Interviewer: The target is an archease domain-containing protein from an unclassified Elusimicrobiota bacterium, possibly just one domain of it: MGKEFKTISHTDDLGIVVYGKNLKELFESAAFGMFSLIAKPVKYSKMKFMSVTVTANNTEDLLIAYLNELQHYYSVRKILLRSSKIMFLSENKVSAKITGEEISKHVILNDIKSARYHDLKIVKTRAGYKTEIIFEV

The starting binder is a nanobody, numbered sequentially: QVKLEESGGGLVQAGRSLRLSCAASEHTSSIQAMGWFRQAPGKERESVAVISWRTGNISYADSVKGRFTISRDNAKKTLYLQMNSLKPEDTAVYYCAALTLYSNGDWSWGQGTQVTVSS

Predicted starting complex, target first:
Amino acid sequence: MGKEFKTISHTDDLGIVVYGKNLKELFESAAFGMFSLIAKPVKYSKMKFMSVTVTANNTEDLLIAYLNELQHYYSVRKILLRSSKIMFLSENKVSAKITGEEISKHVILNDIKSARYHDLKIVKTRAGYKTEIIFEV
Amino acid sequence: QVKLEESGGGLVQAGRSLRLSCAASEHTSSIQAMGWFRQAPGKERESVAVISWRTGNISYADSVKGRFTISRDNAKKTLYLQMNSLKPEDTAVYYCAALTLYSNGDWSWGQGTQVTVSS
């Protein structure tokens, strides 16, 4: 499962650089990285499982739409993502199984509203894929 | 990486109070959260109290709610734990921990300070 990211913070921007050996792991790393900045679990509580399907016009827009759907689940259902497994990924559709946790023993780190669509590019690298994601806070 | 130094531990009678301190240095501008964890002999390390540096959100373990208060001094980059109404069950090594923007979700730990509560 993809969990590789680095945090970006400069001026008033908060974001992540994410890495994946393939696009599925890149999406998994992006979701993990975003939620790692939202909150830190301090004790395990009740686990929740759910499935998410998102469509978009291209892979870059799909990644952002996917992250914003997950943020919507967090903001509305109070489910904090712990991990995700991408079950299907094409250039315009993603389906994932989400392992999440109801907020009870967490510390909220940042009030992330959404992932921005601004100038996101997924770059092929020697080790796989890389992208930079900036958050609206 | 962030450097953490705890102080204030010791031997104290049940019902009395202690105040723990943790001074943070190096890379302190990147701190997202700090907290106190404890580990009693033969038990796993557990969260006692955690505070978000950016939002002020606080989480307490159920066993310490109403007795312990976490607080901070932003100017000194120092974290405190006021421990009132101490019980023998509170006996443990207490660790200061910090979470930074660059730690990928991993805590950095201090060396720990022993708190022993006698009957």

Where does it sit?

Designer: Its CDR2 lies against target V107 to N110 and V42, while CDR3 reaches target F5, T7 and K40. Every structure and outcome here is computed rather than measured.

Interviewer: Binder L101 touches target T7 and hydrogen-bonds to it through its own backbone. What does L101→S do?

Designer: It is predicted to weaken binding greatly, and no reliable pose emerges. Serine may be too short to rest against T7. The starting design remains the current lead.

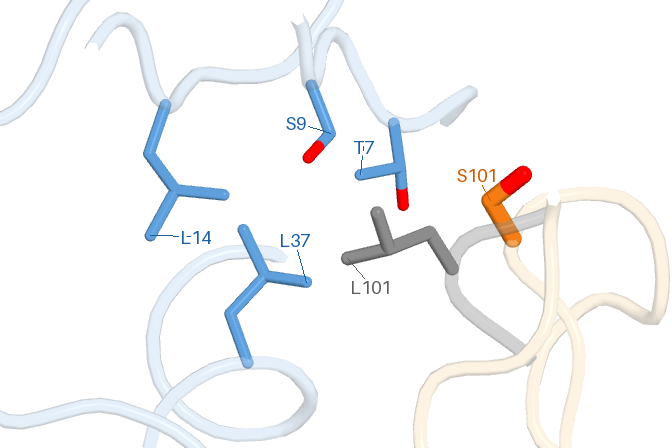
L101→S, with the old side chain gray, the new one orange, and target T7, S9, L14 and L37 blue. Each close-up shows one of several predicted models, with close polar atoms joined by dashes; a bond that most other predictions lack is treated as absent in the text.

Interviewer: And T28→G with N57→M? Binder T28 has no steady contact; N57 touches target I108 and hydrogen-bonds to its backbone.

Designer: This design ranks higher and becomes the current lead. M57 loses the bond but lies against both V107 and I108, while G28 makes no steady contact. Extra nonpolar contact may help, though neither substitution is isolated.

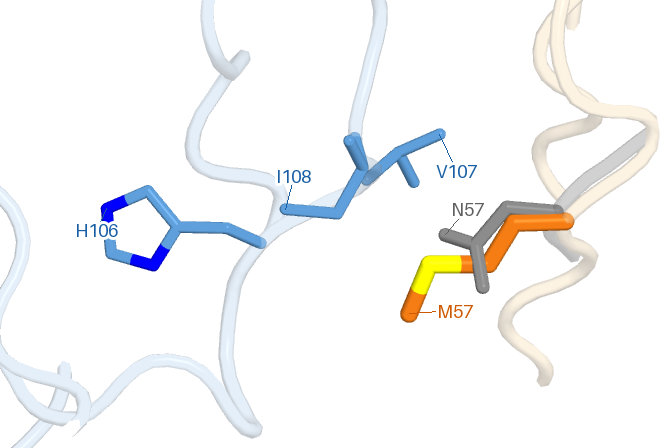
N57→M beside target H106, V107 and I108.

Interviewer: What about R54→Y, S59→I and W107→Y? Binder R54 hydrogen-bonds to target N110, S59 grazes V42 and V107, and W107 rests on K40.

Designer: The design is far less likely to bind, by the model. With no dependable pose, the cause is unclear.

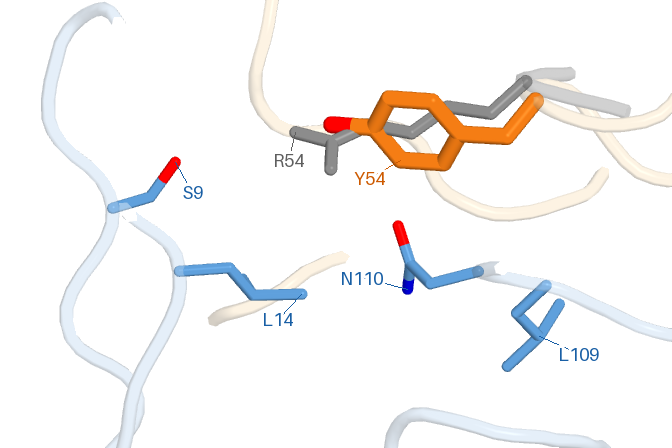
R54→Y overlaid on the earlier pose, near target L109 and N110.

Interviewer: Take S59→T with N104→L. Binder S59 has those faint contacts; N104 touches target F5 and hydrogen-bonds to its backbone.

Designer: It ranks far lower and cannot be placed reliably. Leucine's side chain cannot make that bond, but either substitution could be responsible.

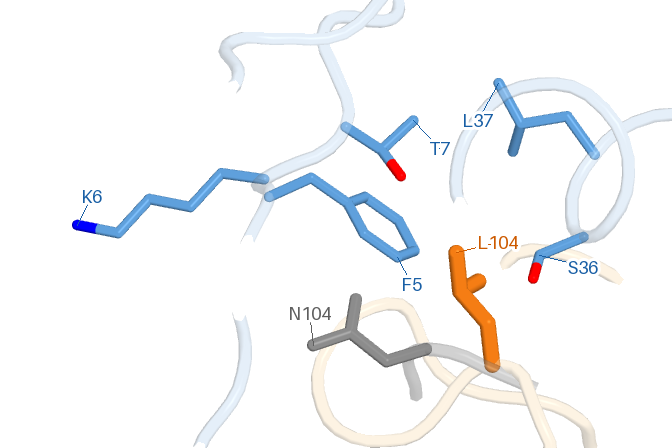
N104→L near target F5, T7 and L37.

Interviewer: How about I51→Q, S52→W and N104→H? Binder I51 has no steady contact, while S52 and N104 bond to the target backbone at I108 and F5.

Designer: Together they are predicted to be very harmful, leaving the pose uncertain. Tryptophan might crowd the target strand.

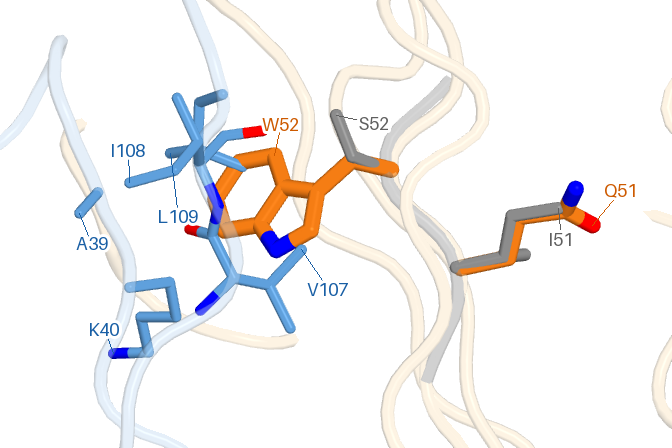
S52→W and I51→Q overlaid on the earlier pose, near target V107, I108 and L109.

Interviewer: And S59→F alone, replacing the serine that skims target V42 and V107?

Designer: It is predicted to strengthen binding and joins the current lead. F59 lies against target V42 and K43, probably covering surface that serine cannot reach.

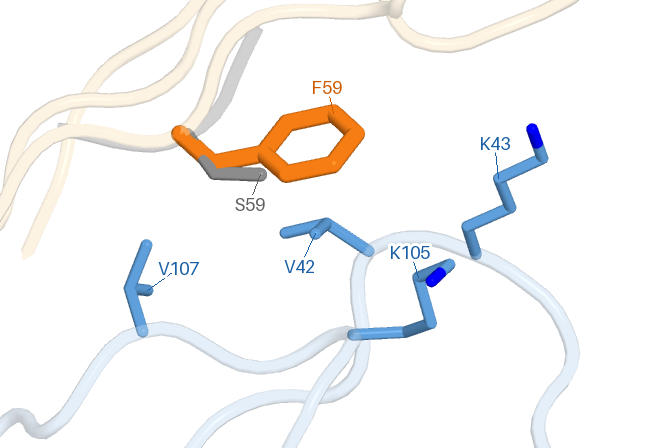
S59→F beside target V42 and K43.

Interviewer: Consider S52→A, M57→D and G105→V. Binder S52 bonds to target I108's backbone, M57 touches V107 and I108, and G105's backbone bonds to K40.

Designer: The design is superior by the score, so all three carry forward. A52 meets target V107 and L109. D57 keeps methionine's contacts and bonds to I108's backbone. V105 retains the K40 bond and adds F5 and F32. The gains may outweigh hydrogen bonds lost from binder positions 32, 52 and 101, but the credit belongs to the set.

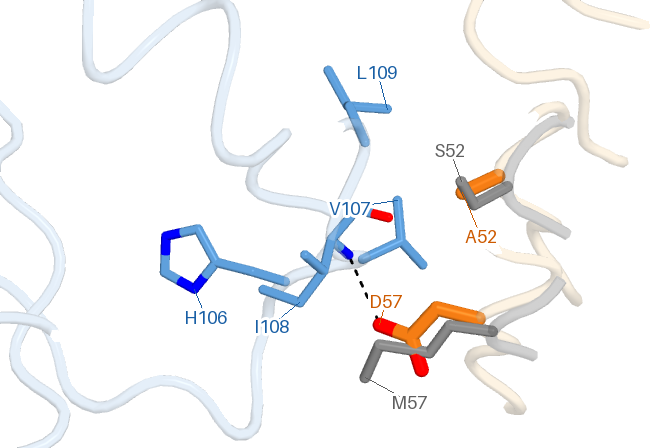
M57→D and S52→A beside target V107, I108 and L109.

Interviewer: What of V50→M with W107→Q? Binder V50 touches target V42 and V107; W107 lies on K40.

Designer: That ranks far lower. M50 trades V42 for K40, Q107 hardly reaches K40, and binder S47 loses its bond to V42's backbone. Two hydrogen bonds return elsewhere, but binder K65 nears the like-charged target K105. Disturbed packing is a plausible cause.

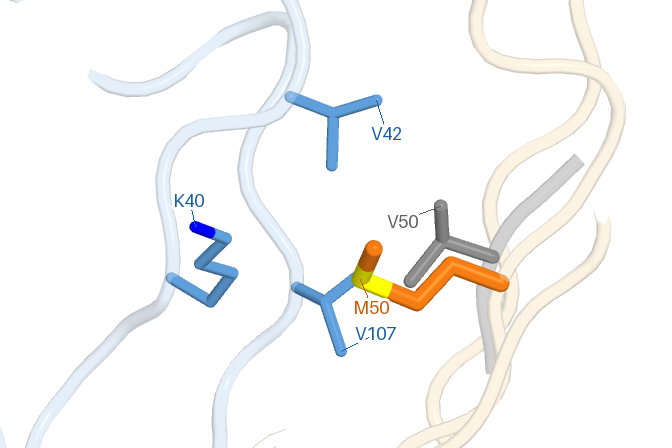
V50→M among target K40, V42 and V107.

Interviewer: Binder T55 touches target I108 and L109 and bonds to I108's backbone. What happens with T55→I?

Designer: It is predicted to weaken binding. Isoleucine touches both residues but lacks the bonding hydroxyl, which probably matters. Binder A52 also loses target V107.

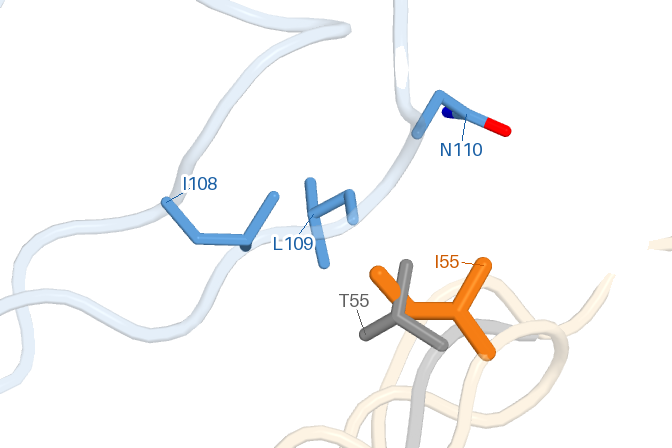
T55→I beside target I108, L109 and N110.

Interviewer: And F59→M, L101→F and V105→Y? Binder F59 contacts target V42 and K43, L101 contacts T7, and V105 contacts F5, F32 and K40.

Designer: The design is inferior by the score. F101 reaches more of the target, but M59 shifts to target K105 and H106, and Y105 leaves the phenylalanines for S36 and A39. The new contacts apparently fail to replace the old.

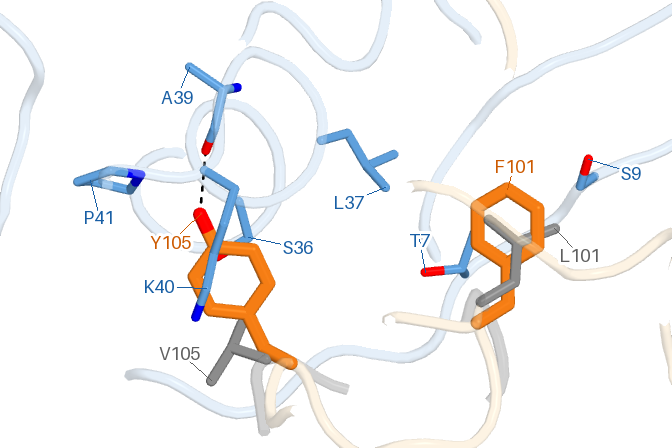
V105→Y and L101→F near target T7, S36, L37 and K40.

Interviewer: How do D57→Y and W107→F fare? Binder D57 touches target V107 and I108, bonding to the latter's backbone; W107 covers K40.

Designer: The pair is predicted to be harmful. Both rings keep those neighbours, but the bond disappears, as does A52's contact with V107. The missing bond or the smaller ring over K40 could explain it.

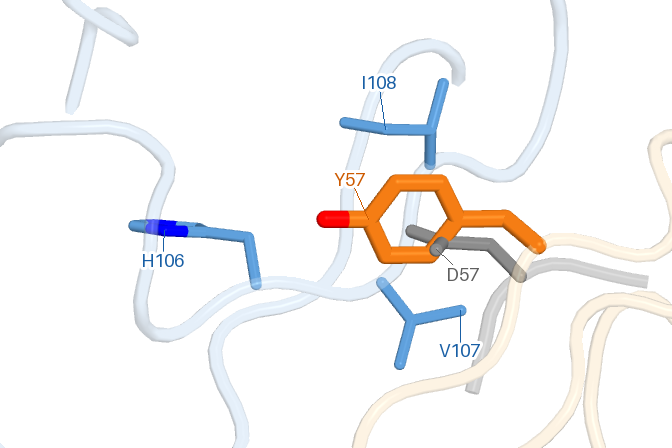
D57→Y beside target H106, V107 and I108.

Interviewer: Take T55→Q, L99→W and N104→W. Those binder residues meet target I108 and L109, K40, and F5, respectively.

Designer: Binding is much less likely, by the model, and no trustworthy pose results. Three larger side chains may be too much to accommodate.

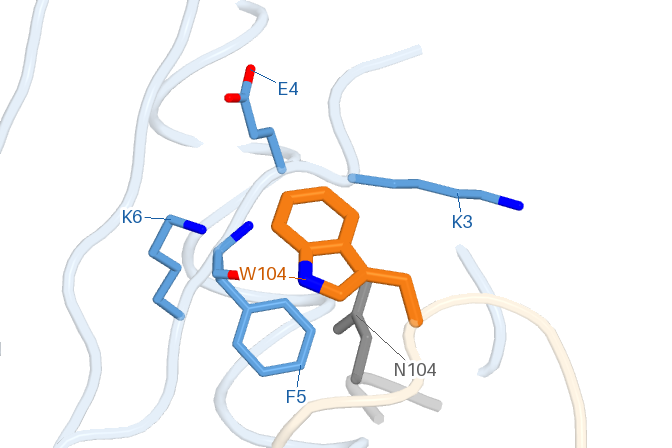
N104→W overlaid on the earlier pose, near target K3 to K6.

Interviewer: What about L101→D, at the leucine resting on target T7?

Designer: It is predicted to be harmless, ranking about level, and the current lead keeps leucine. Aspartate holds T7 and hydrogen-bonds to target S9, suggesting this position need not be hydrophobic.

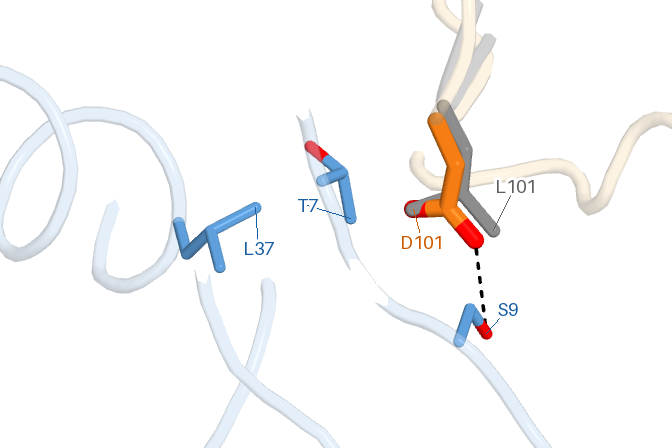
L101→D beside target T7, S9 and L37.

Interviewer: And F59→Y, at the ring against target V42 and K43?

Designer: The ranking is essentially unchanged, and phenylalanine stays. Tyrosine makes the same contacts, so the ring seems to be what counts.

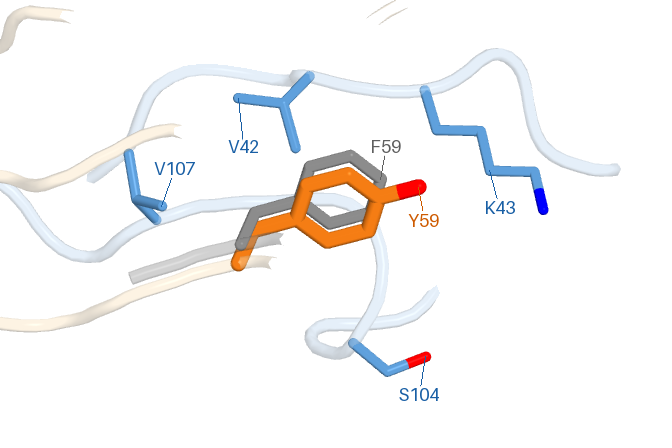
F59→Y beside target V42 and K43.

Interviewer: Binder R54 bonds to target N110, and N104 touches F5. What do R54→Q and N104→D do?

Designer: The design ranks lower. Q54 only brushes L109 and N110, and D104 has no steady contact. Either loss could account for it.

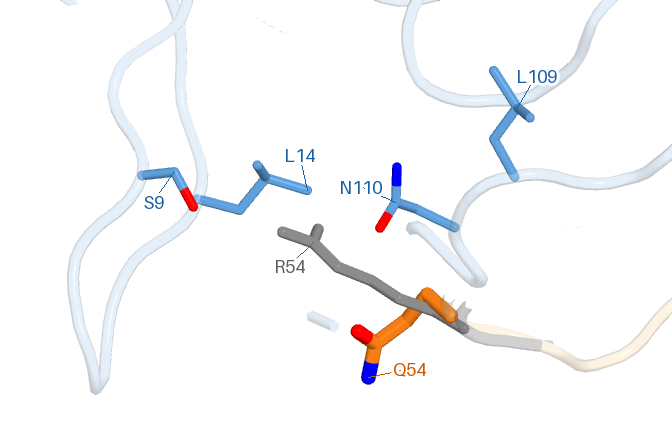
R54→Q near target L109 and N110.

Interviewer: Consider L101→W, N104→M and V105→F. Binder L101 meets target T7, N104 meets F5, and V105 meets F5, F32 and K40.

Designer: They are predicted to weaken binding sharply. W101 and F105 add neighbours, M104 moves from F5 to target L37, and binder T55 loses L109. These contacts do not readily explain so large a drop.

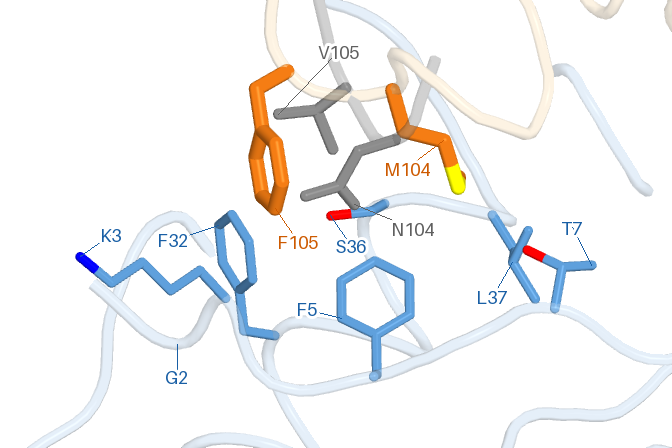
V105→F and N104→M near target F5, F32 and L37.

Interviewer: How about I58→K with F59→L? Binder I58 grazes target V107; F59 covers V42 and K43.

Designer: By the score, it is inferior. K58 stays marginal, L59 swaps K43 for target K105, and binder S47 loses its V42 bond. Removing the ring may be the cost.

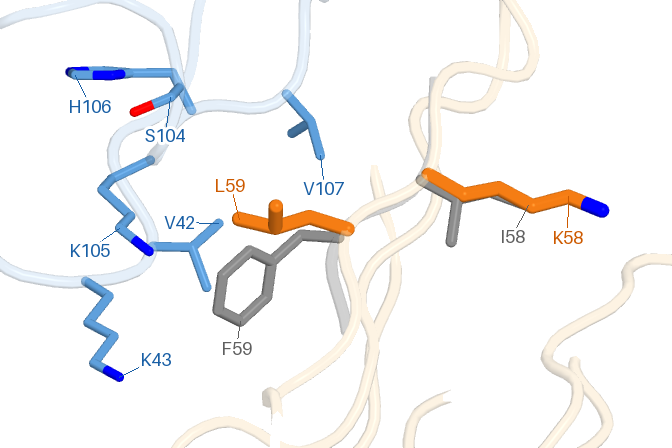
F59→L and I58→K near target V42, K43, K105 and V107.

Interviewer: And Q32→N with T55→D? Both binder residues touch target L109, and T55 also bonds to I108's backbone.

Designer: This ranks far lower, with no convincing placement. Aspartate cannot donate a hydrogen bond as threonine's hydroxyl can, though shortening residue 32 may contribute.

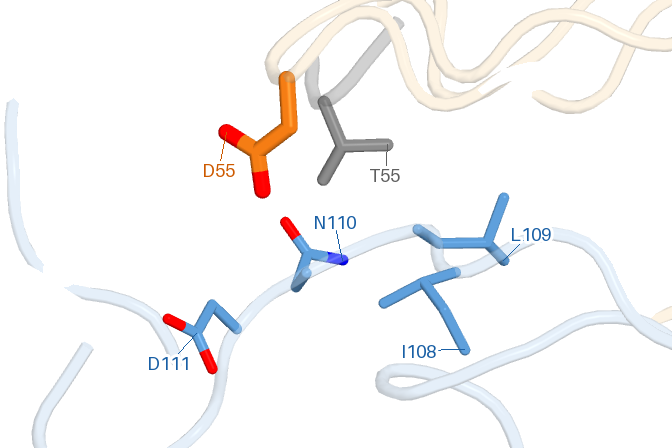
T55→D near target I108 to D111.

Interviewer: Which design is best overall?

Designer: The one carrying T28→G, S52→A, N57→D, S59→F and G105→V. It ranks far higher than the start, with a confidently predicted interface: QVKLEESGGGLVQAGRSLRLSCAASEHGSSIQAMGWFRQAPGKERESVAVIAWRTGDIFYADSVKGRFTISRDNAKKTLYLQMNSLKPEDTAVYYCAALTLYSNVDWSWGQGTQVTVSS

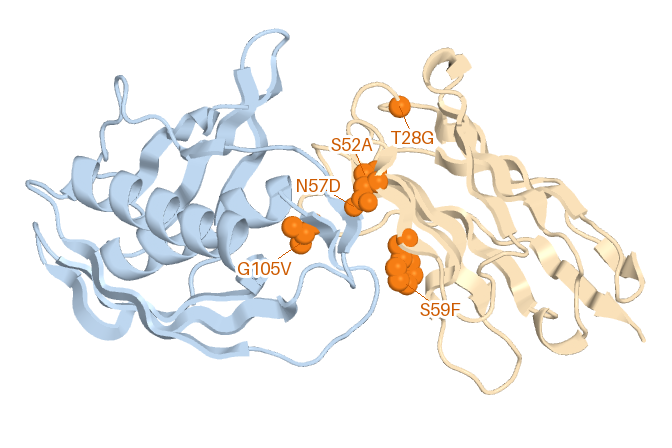
The final complex, target pale blue and binder pale orange, with side chains that differ from the start as orange spheres.

Interviewer: What does this target want from a binder?

Designer: The predictions favor a CDR2 fitted closely to target V107 to L109: compact side chains at binder 50 and 52, and short polar ones, T55 and D57, bonding to I108's backbone. They also favor binder R54 reaching target N110, and phenylalanine or tyrosine at 59 over target V42 and K43.

In CDR3, the favored arrangement puts V105 against target F5 and F32, N104 on F5, and L99 and W107 against K40. Position 101 accepts leucine or aspartate.

The predictions argue against serine at 101, removing the hydroxyl at 55, and adding several bulky CDR3 residues together. Only positions 55, 59 and 101 are changed alone, so the other preferences are less certain.